Researcher: The target is the bacterial sulfur reduction protein DsrE: MAEKKFVFIITHSFDNPDKAAGALQLATNMKAFDAEVDIFLMDKGVTLAKKGFAETVEWQKKDEFSPLHELIKTLSEDLDVKFYVCASCVKHFDIDKANLIPNAEIKPGSFLGEMLMERQGLTF

The starting design, our first template, is an 84-residue minibinder: SARPPPPRPRSDFSPKAAAQFFKGLRLMMGDPDSFDNAELAFDAMLWILDDFKETPDVVEFRRQLRELQAEFRALRARVEAAAQ

Predicted starting complex, target first:
């Protein structure tokens, strides 16, 4: 059997909530099939890990998915999915350890490189 | 990396989880910038299904998934041709 380990690299948030929600929903669905899924946030995607931010994102698609913050909460808290936050992006978006969602950590880009040695990457 | 021994075929297929997966695919199919990710999602799920016991539910989900994948590839071809 081939390994079923993934890293979802999410680069969008408020700028393209459809992509962000799609990525989070897919991650949730794959967890339901017991795939190993971690999330690596970079660029504007790091704001998904900022406590309270996802609640402010306008969601204009039809109600085909839960709200963005509920998708994040399910993954972070209920499904124990790790949210790694690219260290090079945090200052720009006013993110530090004090304002992260649960189960999130700030990591350098080299950590993503290490993950990709063992995981299949999907970029959103 | 080194492969663990194959697990026993899974028998815990969830039709609810399958329906949720289709919702995610539909979102990606509605956005051309997500088409590469949709391709990967189709492939990933077909690969995951190889772990499951071949029950009627699993067989039907795989059939539906391949049917949707074909529809997606036709959609993608039309969208990409129109952008040229």
């Amino acid at each position: 059997m081939a390994e079923k380990k993934f890293v979802f690299i999410i680069t969008h948030s408020f700028d393209n909530p459809d992509k962000a929600a799609g990525a989070l929903q897919l991650a949730t669905n794959m967890k339901a099939f017991d795939a190993e899924v971690d999330i690596f946030l970079m660029d504007k995607g790091v704001t998904l890990a900022k406590k309270g931010f996802a609640e402010t994102v306008e969601w204009q698609k039809k109600d085909e998915f839960s709200p963005l913050h509920e998708l994040i909460k399910t993954l972070s808290e209920d499904l124990d999915v790790k949210f790694y936050v690219c260290a090079s992006c945090v200052k720009h978006f006013d993110i530090d350890k004090a304002n992260l969602i649960p189960n999130a950590e700030i990591k350098p880009g080299s950590f993503l490189g290490e993950m990709l040695m063992e995981r299949q990457g999907l970029t959103f | 990396s080194a492969r663990p021994p194959p697990p026993r075929p899974r028998s815990d297929f969830s039709p609810k989880a399958a329906a949720q997966f289709f919702k995610g695919l539909r979102l990606m199919m509605g956005d051309p910038d997500s088409f590469d990710n949709a391709e990967l999602a189709f492939d990933a799920m077909l690969w995951i299904l190889d772990d499951f016991k071949e029950t009627p539910d699993v067989v039907e989900f795989r059939r539906q998934l391949r049917e949707l994948q074909a529809e997606f590839r036709a959609l993608r071809a039309r969208v990409e041709a129109a952008a040229q």

Where do they meet?

Modeller: Every structure and binding outcome here is a computer prediction, with nothing measured. The site is largely hydrophobic: target L26, M30 and F33 in a helix, and target F6, L122 and F124 in strands. The binder's first helix lays A17 against target F33, and F21 against target L26 and N29. Its second helix runs from N37, on target F124, to W47, I48 and D51 around target K4. In a binder loop, R10 forms a salt bridge with target D34.

Researcher: What does R10->K/A17->L do to the binder?

Modeller: It is predicted to be neutral, so the template stays. Binder R10 has both its salt bridge and a hydrogen bond to the target F33 backbone, whereas lysine only grazes target D34. Leucine at 17 rests on target A32 instead of F33, and binder D33 loses its backbone hydrogen bond to target K19. The contacts don't explain why these losses are tolerated.

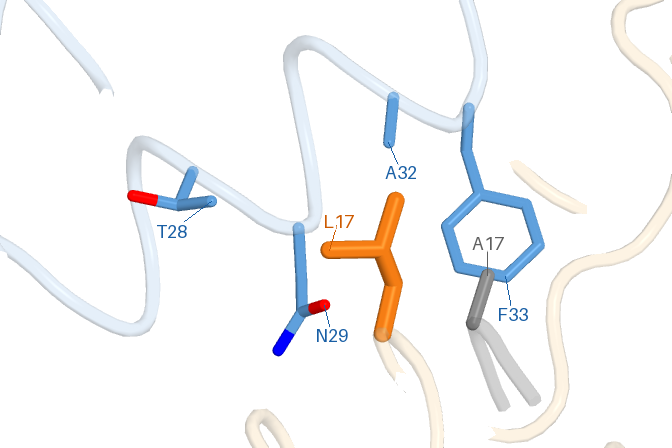
A17->L, with the old side chain gray, the new one orange, and target T28, N29, A32 and F33 blue. Each close-up shows one of several predicted models, with close polar atoms joined by dashes; the discussion ignores those that don't recur across predictions.

Researcher: And K23->G, in the first helix?

Modeller: The mutant scores level with the template and is not kept. Lysine hydrogen-bonds to the backbone of target E64, while glycine makes no lasting contact, which suggests that this bond is dispensable.

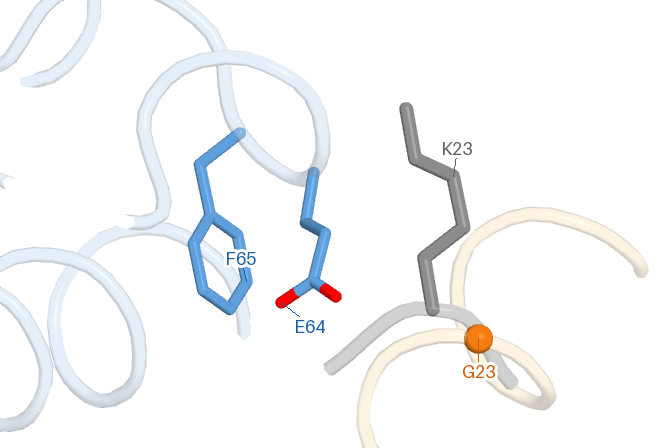
K23->G beside target E64 and F65.

Researcher: How does N37->Y/F52->E fare?

Modeller: It is a predicted loss. In the template, N37 touches target F124, and loop residue F52 lies against target F33. The mutant cannot be placed reliably, so its contacts are unknown. Bulk at 37 or a charge beside an aromatic ring could be responsible.

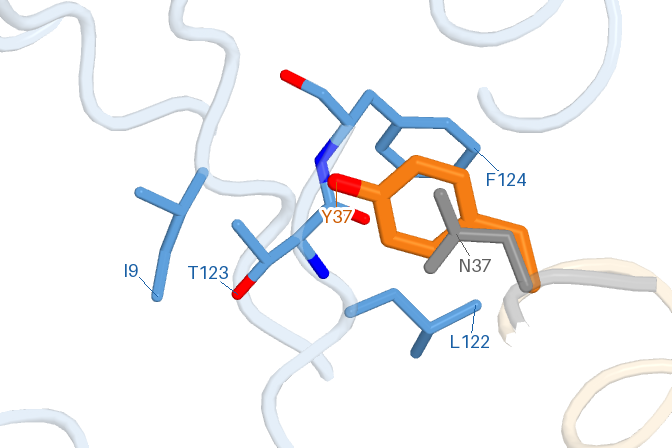
N37->Y overlaid on the template's pose, with target I9, L122, T123 and F124.

Researcher: What about N37->F alone?

Modeller: This is predicted to be deleterious. Asparagine sits against target F124, but with phenylalanine the binding arrangement becomes uncertain. A ring may fit poorly beside this strand, even with an aromatic neighbour available.

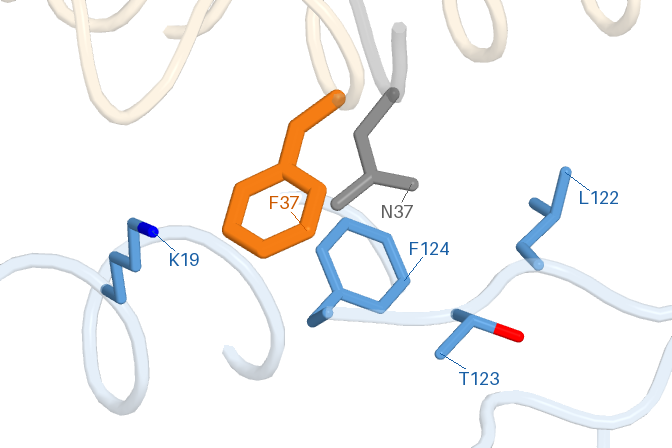
N37->F with target K19, L122, T123 and F124.

Researcher: What happens with the loop mutations R10->N/D31->Y?

Modeller: The modelled interaction gets weaker. Asparagine lacks the charge that pairs binder R10 with target D34, while tyrosine replaces an aspartate with no regular target partner. No dependable pose emerges, and neither mutation can be singled out.

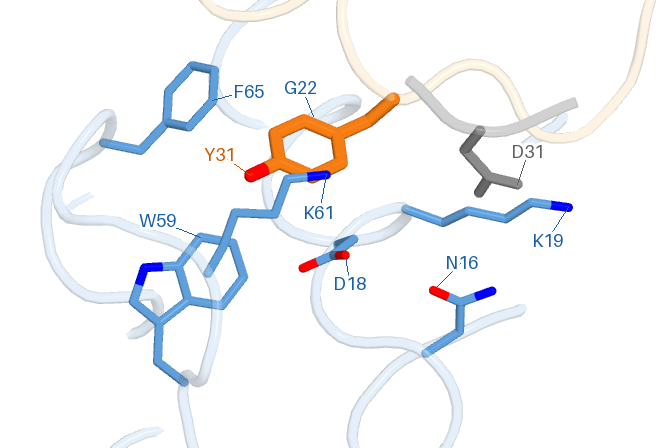
D31->Y superimposed on the template's pose, near target D18, K19, W59 and K61.

Researcher: And F22->L, in the first helix?

Modeller: It is predicted to be beneficial and becomes the template. Neither side chain keeps in contact with the target, so the contacts don't explain the gain. An indirect effect on how the binder's helices sit together is possible.

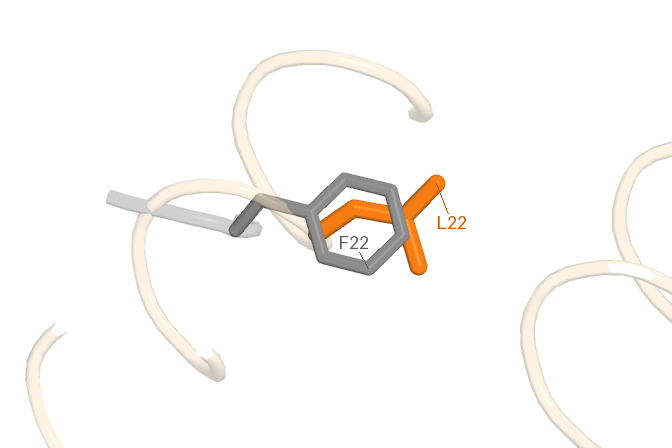
F22->L, with no target residue near enough to draw.

Researcher: On that template, what does F21->W/D33->Y give?

Modeller: The predicted effect is negative. Tryptophan retains target L26 and N29 and also reaches target M30 and F33, while either residue at binder position 33 merely brushes target K19. Elsewhere, binder N37 shifts from target F124 to T123, and binder R10 and F61 lose their packing against target D34 and F33, respectively. The larger ring may unsettle its neighbours, though the paired mutation leaves that open.

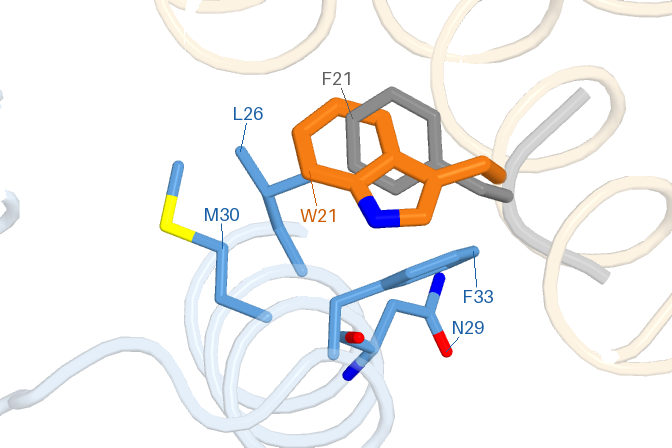
F21->W among target L26, N29, M30 and F33.

Researcher: How about Q20->N/W47->T?

Modeller: That mutant scores below the template. In the first helix, asparagine settles against target Q25, which glutamine only skims. In the second, tryptophan covers target E3, K4 and F6, whereas threonine hardly reaches target A2 and K4. Some contacts form elsewhere, but binder N37 and L40 come away from target F124 and L122. Losing the broad ring is a plausible cause, although it is not isolated.

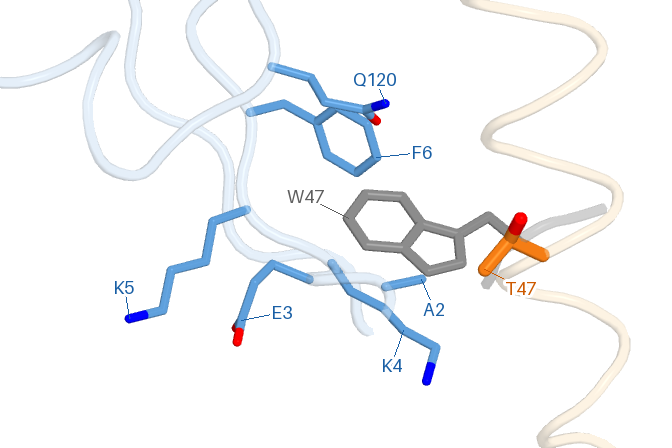
W47->T with target A2, E3, K4, F6 and Q120.

Researcher: What does the charge reversal R8->D do?

Modeller: The modelled interaction is essentially unchanged, and the template stands. Neither residue engages the target consistently from this loop position, so its charge probably matters little.

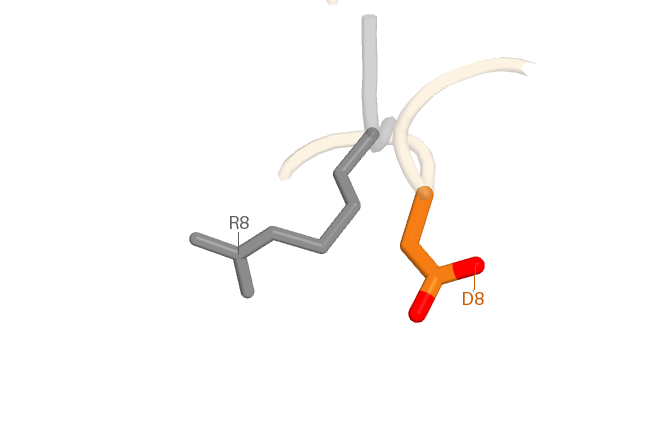
R8->D, with no target residue within drawing range.

Researcher: And Q20->H?

Modeller: It brings a predicted loss. Glutamine lightly touches target Q25 and N29, and histidine keeps only a faint contact with the latter. The salt bridge from binder R10 to target D34 also disappears, so the cost may arise away from the mutation itself.

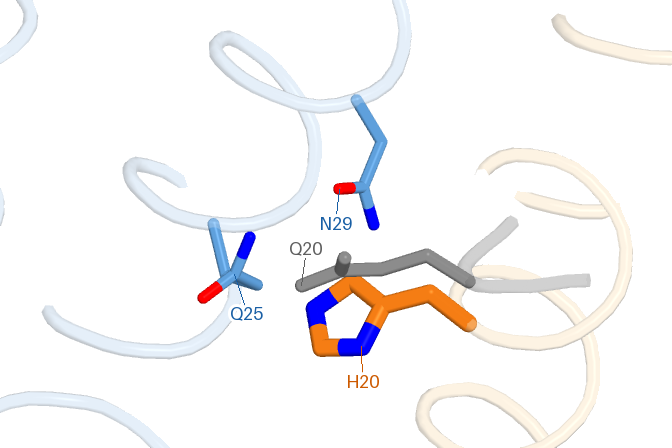
Q20->H next to target Q25 and N29.

Researcher: What about A17->L by itself?

Modeller: It is predicted to be strongly deleterious. Alanine fits against target F33, while the leucine mutant has no trustworthy placement. Crowding is possible, but the same mutation is neutral alongside R10->K in the starting design, so any such penalty seems to depend on the rest of the binder.

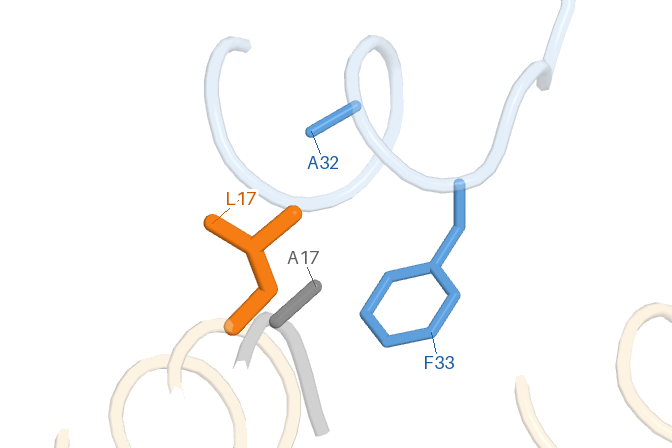
A17->L beside target A32 and F33.

Researcher: How does I48->Q, in the second helix, compare?

Modeller: It scores far below the template. Isoleucine here leans on target K4. Glutamine adds target M30, F33 and A35, and hydrogen-bonds to the target F33 backbone, while binder R10 loses its own bond to that backbone. Burying a polar amide among hydrophobic side chains probably costs more than the added contacts return.

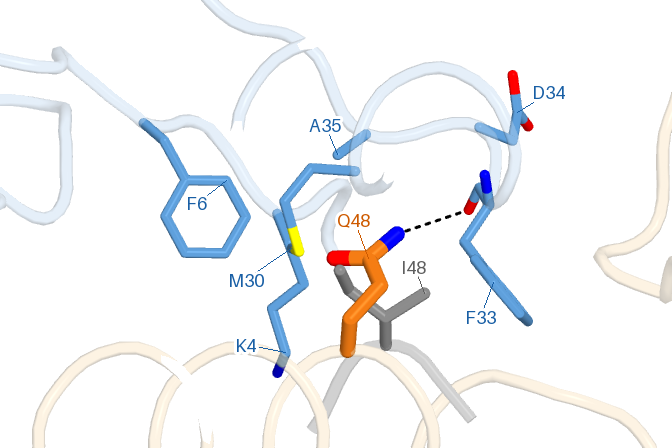
I48->Q with target K4, F6, M30, F33 and A35.

Researcher: And A17->Y?

Modeller: The modelled interaction weakens. Tyrosine keeps alanine's contact with target F33 and extends to target N29 and A32. Binder Q20 gains a hydrogen bond to target Q25, and binder I48 reaches target F33 and A35. These additions don't account for the loss, although accommodating the ring might strain the fit.

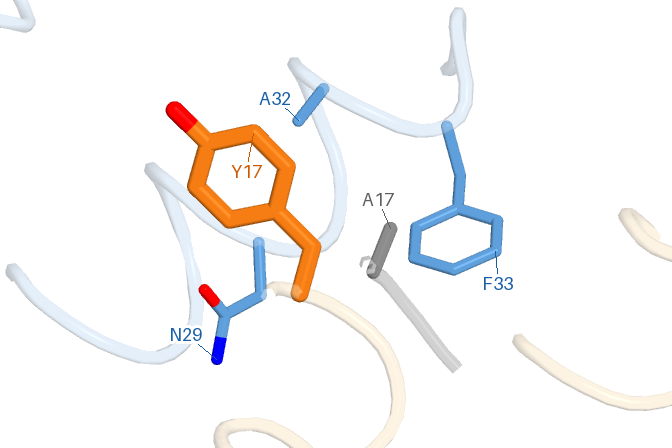
A17->Y alongside target N29, A32 and F33.

Researcher: What does A17->I give?

Modeller: A large predicted loss. Alanine's fit against target F33 gives way to an uncertain pose. Isoleucine branches close to the backbone, which may be awkward where two helices approach closely.

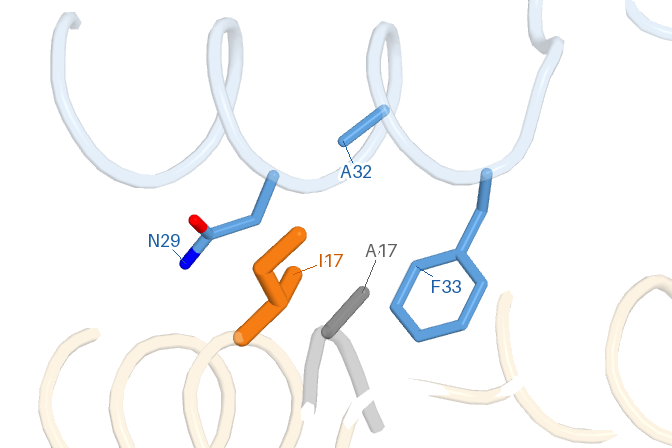
A17->I near target N29, A32 and F33.

Researcher: What is the effect of F21->H?

Modeller: The predicted effect is strongly negative. Phenylalanine lies across target L26 and N29, and the mutant's placement is too doubtful to assign contacts. Histidine is smaller and more polar, so it presumably makes a poorer partner for the target's leucine.

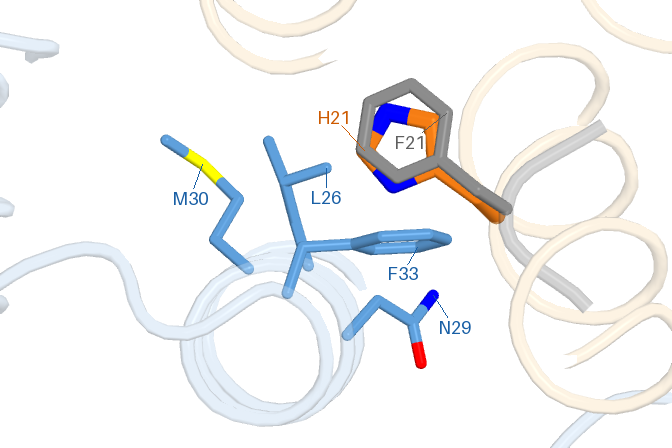
F21->H with target L26, N29, M30 and F33.

Researcher: And N37->L?

Modeller: It scores below the template. Here asparagine touches target F124 and hydrogen-bonds to the backbone of target T123. Leucine contacts target G22, L26 and F124 but cannot make that bond, and binder R10 loses its packing against target D34. Together with the aromatic mutants, this suggests that the strand's backbone prefers a compact hydrogen-bonding partner.

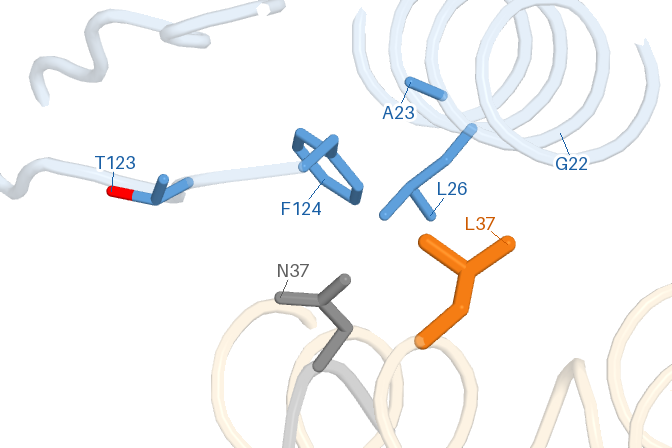
N37->L among target G22, L26, T123 and F124.

Researcher: What about M28->L, in the first helix?

Modeller: It gives a predicted gain and joins F22->L in the template. Methionine has no settled target contact, whereas leucine meets target F124. Binder F21 also reaches target M30, and binder S11 forms hydrogen bonds with target D34, although R10 loses its bond to the target F33 backbone. The less flexible leucine may offer the target's ring a steadier hydrophobic surface.

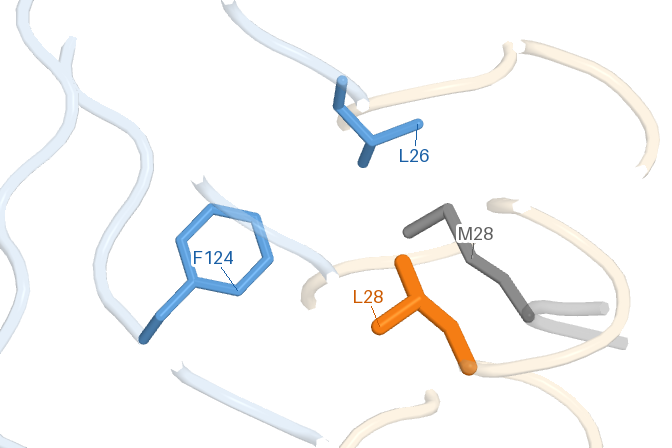
M28->L beside target L26 and F124.

Researcher: How does R10->K/K23->G do on this template?

Modeller: The modelled interaction gets much stronger, and both mutations are carried forward. Lysine at 10 rests against target D34, as arginine does. Glycine at 23 gives up the hydrogen bond and packing with target E64 and only grazes target F65. Meanwhile, binder Q20 and the F21 backbone gain hydrogen bonds to target N29, and binder L25 meets target L26. The first helix may be seating more closely. Neither mutation can take the credit alone, and each appears in an earlier neutral mutant, so the combination or the background seems to matter.

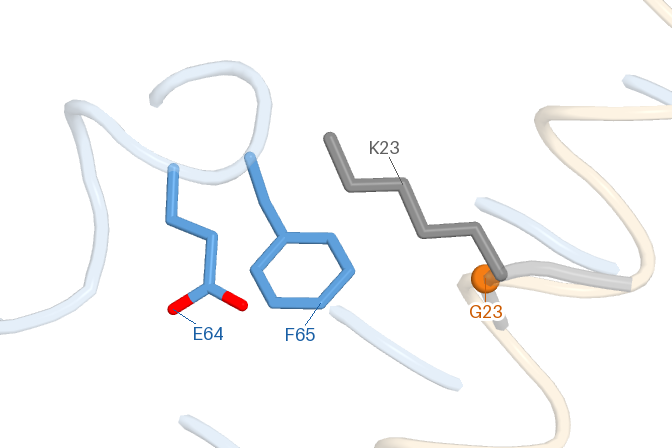
K23->G with target E64 and F65.

Researcher: And N37->E/W47->E?

Modeller: That pair is predicted to be strongly deleterious. Glutamate at 37 forms a salt bridge with target K19, but loses asparagine's contact with target L122 and its bond to the target T123 backbone. Glutamate at 47 still touches target K4, but the backbone hydrogen bond to it and the contact with target F6 are gone. Binder D51 also stops packing against target K4. Acids near lysines apparently cannot replace what is lost, though each mutation's share is unknown.

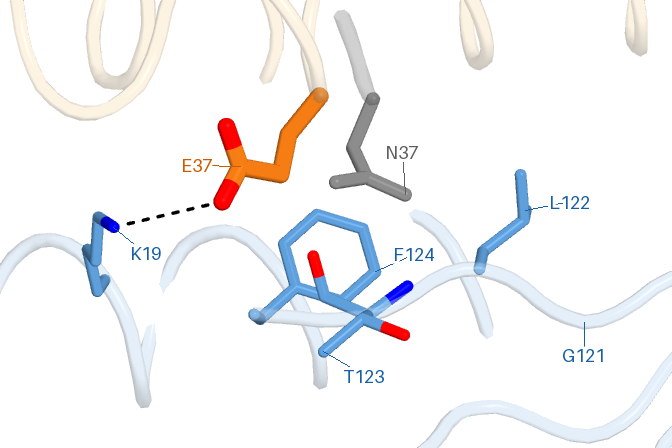
N37->E near target K19, L122, T123 and F124.

Researcher: Which design comes out best overall?

Modeller: The one carrying R10->K/F22->L/K23->G/M28->L, which scores far above the start and has a confidently predicted interface: SARPPPPRPKSDFSPKAAAQFLGGLRLLMGDPDSFDNAELAFDAMLWILDDFKETPDVVEFRRQLRELQAEFRALRARVEAAAQ

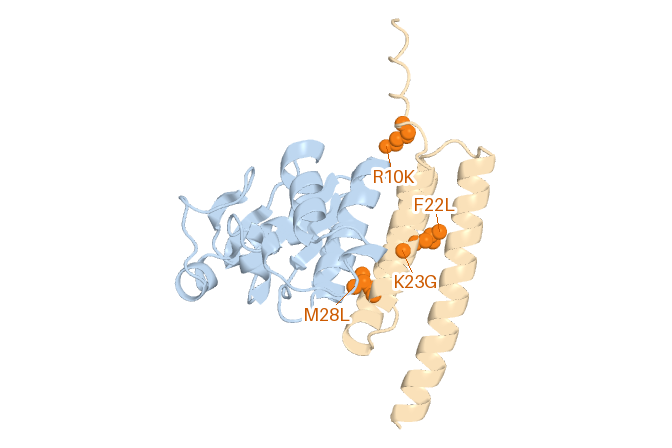
The whole final complex, with the target pale blue, the binder pale orange, and side chains that differ from the start as orange spheres.

Researcher: What does this target want from a binder?

Modeller: The predictions favor a close hydrophobic fit with well-placed polar groups. From the binder's first helix, F21, L25 and L28 cover target L26, with L28 also reaching target F124 and L27 meeting target W59 and F65. From the second, A44, W47 and I48 cover target F6, while M45 and I48 meet target M30. Binder F13, A17, M45, I48, L49, F52 and F61 surround target F33.

Among the polar positions, the predictions favor asparagine at 37, bonded to the target T123 backbone, and glutamine at 20, bonded to target N29. Binder D31 and D33 pair with target K19, D51 with target K4, and S11 hydrogen-bonds to target D34.

They also favor alanine at binder position 17, phenylalanine at 21, isoleucine at 48, leucines at 22 and 28, and lysine at 10 together with glycine at 23. Tryptophan at 47 looks worth keeping, although it is only ever replaced in double mutants. They generally disfavor bulk at 17, and weigh against histidine at 21, glutamine at 48 and hydrophobic replacements at 37. A side chain that touches more of this target can still weaken the modelled interaction.